Side-chain changes in a nanobody designed against carboxypeptidase Z

The target was a segment of human carboxypeptidase Z (CPZ), a secreted zinc enzyme. The site combined a helical surface with neighbouring loops, both mixing hydrophobic and polar side chains.

Target sequence: NPAGECHRPPAADSATCVDLQLRTCSDAAYNHTTFPNLLQHRSWEVVEASSEYILLSVLHQLLEGQCNPDLRLLGCAVLAPRCEGGWVRRPCRHICEGLREVCQPAFDAIDMAWPYFLDCHRYFTREDEGCYDP

Starting nanobody (VHH) sequence: QVQLQESGGGLVQPGGSLRLSCAASGFTFDSYGMSWVRQAPGEGREWVSSINPSGGATMYADSVKGRFTIARDNVKNTLYLLMDSLKSDDTAVYYCAKPYSGQMWFPFDYWGQGTQVTVSS

Modelled complex:
Amino acid sequence: NPAGECHRPPAADSATCVDLQLRTCSDAAYNHTTFPNLLQHRSWEVVEASSEYILLSVLHQLLEGQCNPDLRLLGCAVLAPRCEGGWVRRPCRHICEGLREVCQPAFDAIDMAWPYFLDCHRYFTREDEGCYDP
Amino acid sequence: QVQLQESGGGLVQPGGSLRLSCAASGFTFDSYGMSWVRQAPGEGREWVSSINPSGGATMYADSVKGRFTIARDNVKNTLYLLMDSLKSDDTAVYYCAKPYSGQMWFPFDYWGQGTQVTVSS
């Protein structure tokens, strides 16, 4: 393990990092991701046809520019999670929770619930587990 | 059980107009917001427009604002998309989409089979 950390590979397989190819996520701070993503999509074709990606692609417009780019980049971390040197990094839960609190009024204004695929407890990890700030 | 049937697509010249329809059944249509989504060849799906359950609030993608109008008829359980000033970039299969929750416009859990719109000179 080049990072000095000893990890047993997941039972399914080790992460293979691939180029990030989502236009909506082109400004992410990282260039590599892996499949399956956190929603278990297994290809770019599946991601780009999904309701999750469609919503993410237009959130800035629906919220009239509020919460952009932070909310969009949060979603990118779910659909195209950061992959470095064979390791998948999960985004920090406290970032998700903070954004939900700040952005909820914008969602309320258009009568839209917080997106289910941005569930802060399901897809985001605690700071003490090595998460990153998207 | 949920069924969405799009129609009204076809071949049209640039600058032309079309009216798409989506017949809905198998759910309480007037309790759900509805959307149009399109997919051009070799591309991902692109949101076009949404309308709330009563029809009183509409939203449009920037690429279609001023040219397209979404409407619904809650007596006939039908969603419409009136497309004016069509451009070649509007060529796509158009789908109507139902959200999984009646109070949410996204994400979608049911789609129609789509209707092809082709804009060419």

All structures and outcomes here were computed predictions, and none was measured in an experiment. Residues are numbered sequentially along each chain, rather than by an antibody scheme.

In the starting model, the binder's framework residues Arg45 and Trp47 lay against the target's helices, while its third binding loop, CDR3, reached across to target Met112, Ala113 and Tyr116. Each candidate was made from, and compared with, the best binder up to that point, called the parent sequence.

The p.Phe106Ile candidate's predicted grip on the target was looser than before. In the parent sequence, this CDR3 phenylalanine rested against target Leu55, Leu62 and Met112, bridging helix and loop. With isoleucine, the model could not place the binder reliably. Both side chains are hydrophobic, so the reach and flat face of the ring probably mattered.

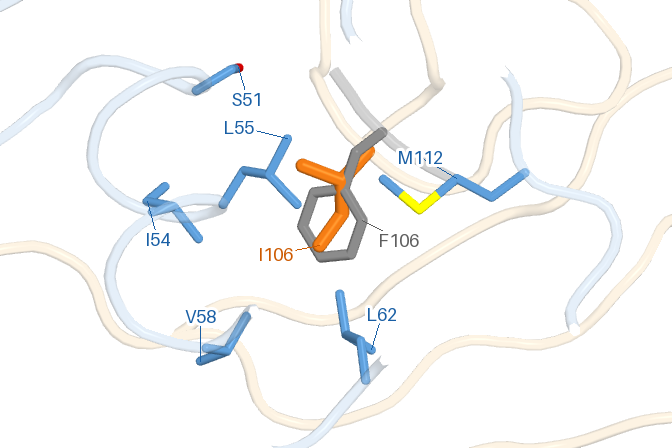
The p.Phe106Ile substitution, with the old side chain in gray, the new one in orange and target residues, including Leu55, Leu62 and Met112, in blue. Each close-up shows one of several predicted models, with close polar atoms joined by dashes; a bond that most other predictions lack is treated as absent in the text.

Given p.Met104Val, the model expected essentially unaltered binding. The CDR3 methionine had leaned on target Ala113, whereas the shorter valine found no lasting partner. Elsewhere, binder Trp47 gained contacts with target Ser57 and Gln61, and binder Asp62 lost a hydrogen bond to Gln61. Either the Ala113 contact counted for little or other shifts offset its loss. The parent sequence stayed.

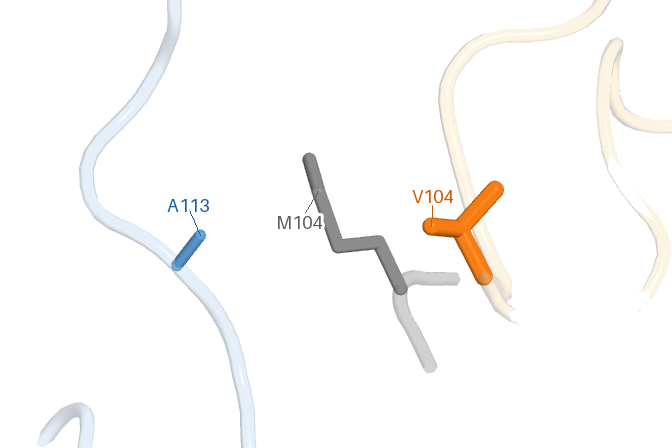
The p.Met104Val substitution beside target Ala113.

Next came p.Met59Ile, in CDR2, and its computed effect was a weaker hold. Methionine had only grazed target Leu62 and Ile110, yet the isoleucine candidate had no dependable binding orientation and was dropped. Such light contacts did not explain the loss, although a side chain that branches close to the backbone may have fitted poorly here.

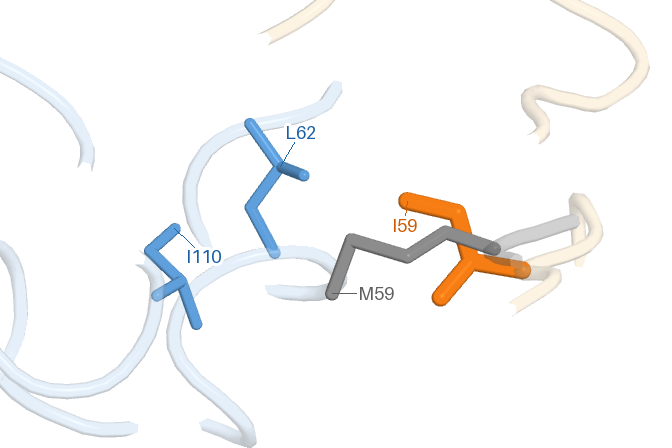
The p.Met59Ile substitution with target Leu62 and Ile110.

When p.Met59Trp was applied, predicted binding went up. Tryptophan merely brushed target Ile110, where methionine had brushed both Ile110 and Leu62. However, binder Trp105 now settled against target Leu62, even as binder Asp62 lost a hydrogen bond to target Gln61. The large ring may have helped indirectly, by supporting CDR3. This candidate became the parent sequence.

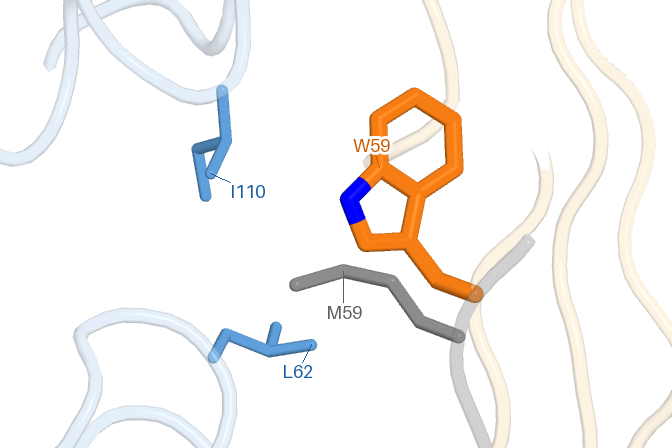
The p.Met59Trp substitution with target Leu62 and Ile110.

The modelled outcome of p.Pro107Arg/p.Phe108Tyr was probably a loss. Arginine kept proline's contact with target Tyr116, but tyrosine only skimmed target Ser51, to which the Phe108 backbone had hydrogen bonded. Binder Gln103 and Trp105 formed new hydrogen bonds around target Asp111, while Trp105 lost its bond to the backbone of target Ile110. Removing the rigid proline may have rearranged CDR3, though neither substitution was tested alone. Neither was kept.

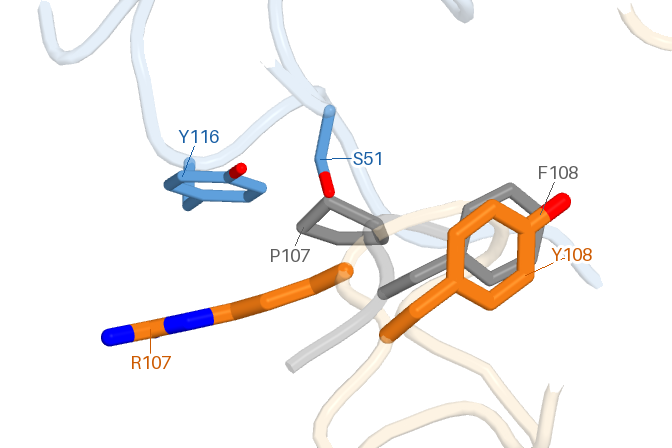
The p.Pro107Arg/p.Phe108Tyr substitutions beside target Ser51 and Tyr116.

For p.Pro107Tyr/p.Phe108Leu, the bottom line was that predicted binding was probably poorer. Tyrosine spread beyond proline's partner, target Tyr116, to Ser51, Leu55 and Phe117, and leucine preserved the backbone hydrogen bond to Ser51. Meanwhile, binder Arg45 lost its packing against target Ala49 and Ile54. The extra contact in CDR3 may have come at the framework's expense, and the parent sequence was retained.

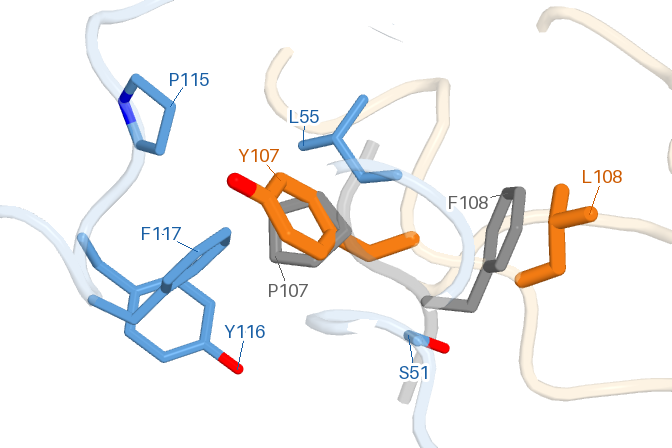
The p.Pro107Tyr/p.Phe108Leu substitutions among target Ser51, Leu55, Tyr116 and Phe117.

The p.Met104His/p.Phe106Lys candidate's grip was predicted to be far looser. Met104 had lain against target Asp111, and Phe106 against target Ile54, Leu55 and Met112. After the change, no trustworthy arrangement of the complex emerged. Burying a charged lysine among hydrophobic side chains is costly and was the likely problem, although histidine's share could not be separated. The pair was discarded.

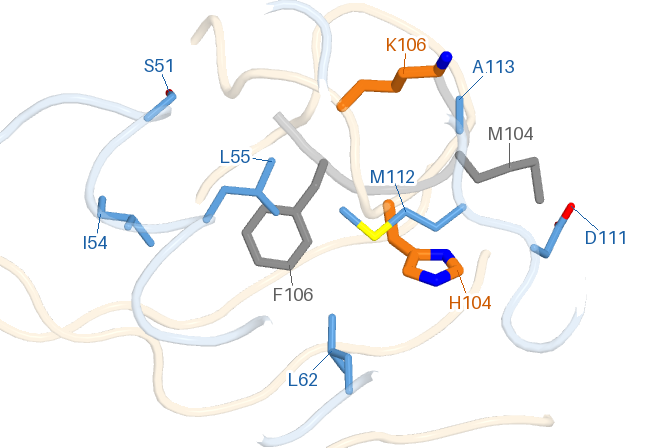
The p.Met104His/p.Phe106Lys substitutions with target Ile54, Leu55, Asp111 and Met112.

Given p.Ala57Arg/p.Phe108Trp, the model expected improved binding. In CDR2, alanine had made no stable contact, but the long, positive arginine formed a salt bridge with target Asp111 and a hydrogen bond to the backbone of target Ala109. Tryptophan retained the backbone bond to target Ser51 and added packing against Ser51 and Ile54. Either substitution could have supplied the gain, and both entered the parent sequence.

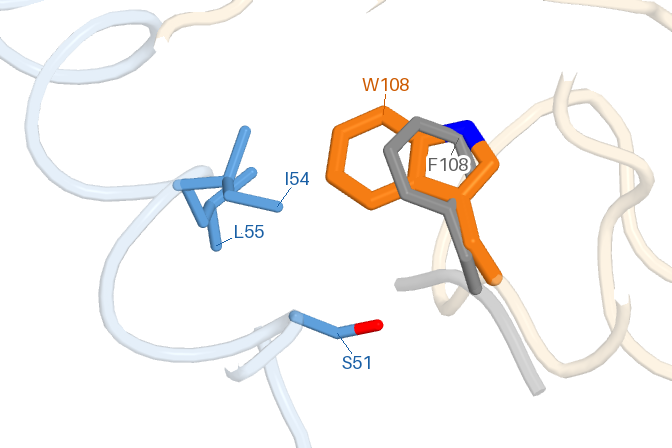
The p.Phe108Trp substitution beside target Ser51, Ile54 and Leu55.

The next change, p.Met104Trp/p.Trp108Ile, left the computed hold about the same. Trp104 nestled against target Val58 and Met112, where methionine had only glanced off Asp111. Ile108 kept the backbone bond to target Ser51 but gave up the ring's packing on Ser51 and Ile54. A gain at one position may have cancelled a loss at the other, and the parent sequence stood.

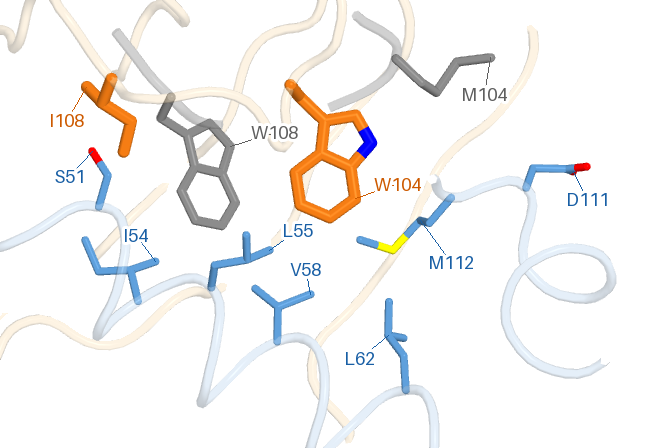
The p.Met104Trp/p.Trp108Ile substitutions with target Ser51, Ile54, Val58 and Met112.

When p.Arg57Ala/p.Trp105Phe was applied, predicted binding fell sharply. Arg57 had held target Ala109 and Asp111, while Trp105 had sat among target Val58, Leu62, Ile110 and Met112 and hydrogen bonded to the Ile110 backbone. The candidate could not be positioned with confidence and was set aside. Alanine cannot form a salt bridge, and phenylalanine lacks tryptophan's ring NH, so both substitutions plausibly hurt.

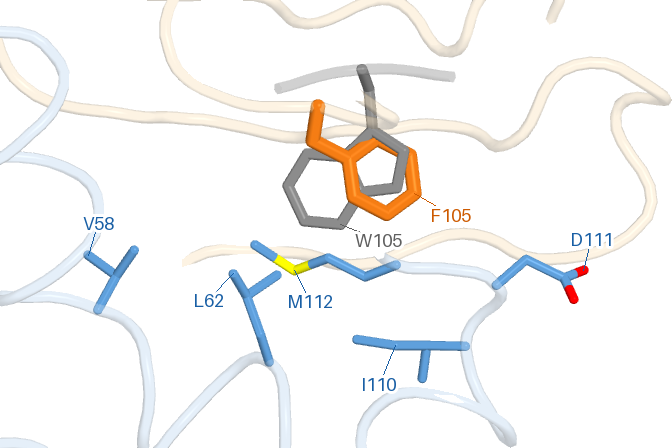
The p.Trp105Phe substitution among target Val58, Leu62, Ile110 and Met112.

The modelled outcome of p.Arg57Ala/p.Trp105Tyr was a large loss. The same contacts were at stake, and the binder's placement was again uncertain. Tyrosine can donate a hydrogen bond, but from a different position on a smaller ring. Because this candidate also lacked Arg57, the damage could not be assigned to position 105 alone. The parent sequence was unchanged.

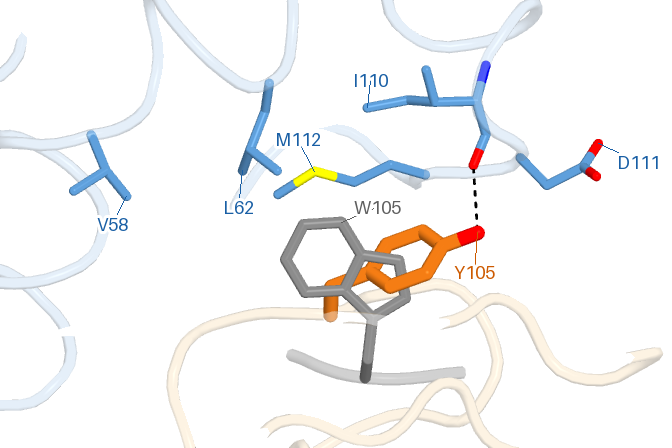
The p.Trp105Tyr substitution among target Val58, Leu62, Ile110 and Met112.

The verdict on p.Phe106Trp was that expected binding was largely unaffected. Tryptophan kept phenylalanine's contacts with target Ser51, Leu55, Tyr116 and Phe117, reached Met112 and Pro115, and hydrogen bonded to the Ser51 backbone. However, binder Glu43 lost its salt bridge to target Arg23, and binder Arg57 its bond to target Ala109. The pocket seemed to accept a larger aromatic ring without net benefit, so phenylalanine stayed.

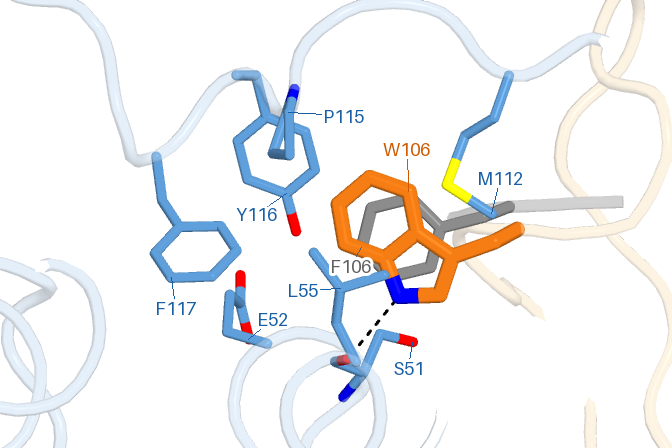
The p.Phe106Trp substitution with target Ser51, Leu55, Met112, Pro115, Tyr116 and Phe117.

The p.Gln103Lys/p.Met104Phe candidate's predicted grip was tighter than before. Neither glutamine nor lysine at 103 engaged the target consistently, but phenylalanine lay along target Asp111, Met112 and Ala113, where methionine had scarcely met Asp111. Binder Trp59 and Phe106 also gained packing on that loop, although binder Trp108 lost its backbone bond to target Ser51. The contacts pointed to the new ring, without excluding a role for lysine. Both substitutions were carried forward.

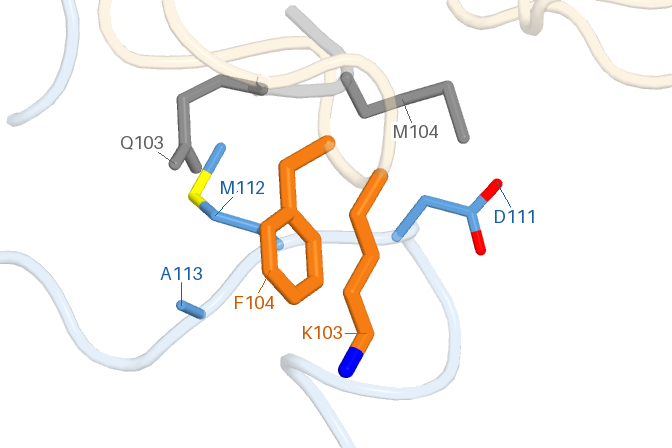
The p.Gln103Lys/p.Met104Phe substitutions beside target Asp111, Met112 and Ala113.

With p.Trp105Arg, the computed hold became looser. Arginine kept the hydrogen bond to the target Ile110 backbone and engaged Asp111, but lost tryptophan's packing against Leu62 and Met112. The binder shifted, its Trp47 leaving target Val58 and its Arg57 releasing target Ala109 and Asp111. This suggested that position 105 needed hydrophobic bulk as well as a hydrogen bond donor. The substitution was not kept.

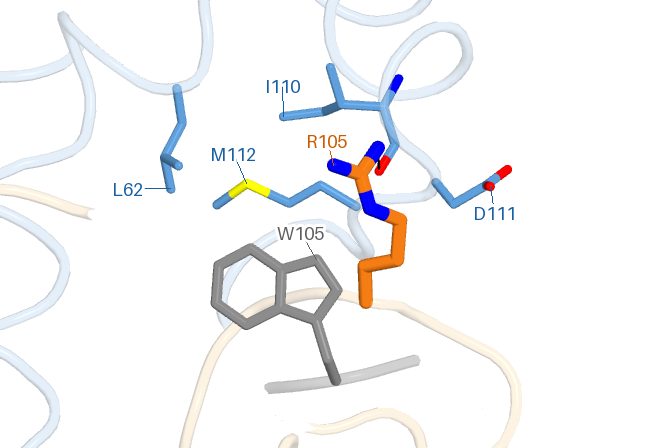
The p.Trp105Arg substitution with target Leu62, Ile110, Asp111 and Met112.

The best design overall carried p.Ala57Arg/p.Met59Trp/p.Gln103Lys/p.Met104Phe/p.Phe108Trp. It was predicted to bind far better than the starting nanobody, and its interface was modelled with confidence.

Final sequence: QVQLQESGGGLVQPGGSLRLSCAASGFTFDSYGMSWVRQAPGEGREWVSSINPSGGRTWYADSVKGRFTIARDNVKNTLYLLMDSLKSDDTAVYYCAKPYSGKFWFPWDYWGQGTQVTVSS

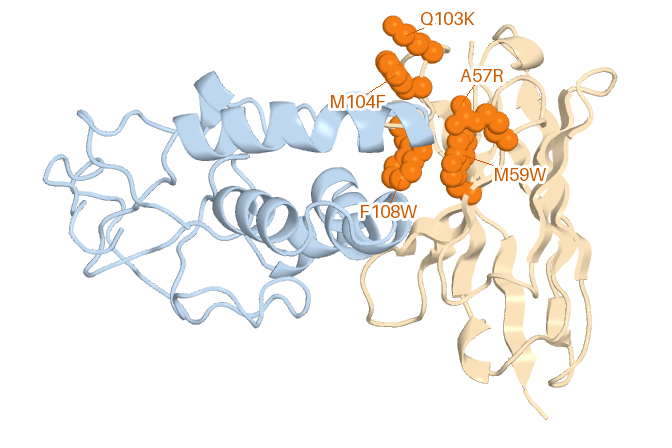
The final complex, with the target in pale blue, the binder in pale orange and the side chains that differ from the start as orange spheres.

Against this target, the predictions favored an aromatic CDR3 spanning the helices and the adjoining loop. Binder Trp105 covered target Leu62 and Met112 while bonding to the Ile110 backbone, and phenylalanine or tryptophan at 106 suited the patch around target Leu55, Tyr116 and Phe117. Binder Phe104 along the target's Asp111 to Ala113 stretch and binder Trp108 against target Ser51 and Ile54 each belonged to a favored pair, though those positions seemed more tolerant.

Around that core, the preferred design had a positive Arg57 paired with target Asp111 and a bulky Trp59 beside target Ile110, with framework Arg45 and Trp47 seated on the helices. The predictions argued against isoleucine at 59 or 106, positive charge at 105 and probably 106, and removing Arg57 and Trp105 together. More tentatively, they favored keeping Pro107. Added contacts tended not to pay when established ones were lost elsewhere, so a substitution was best judged across the whole interface.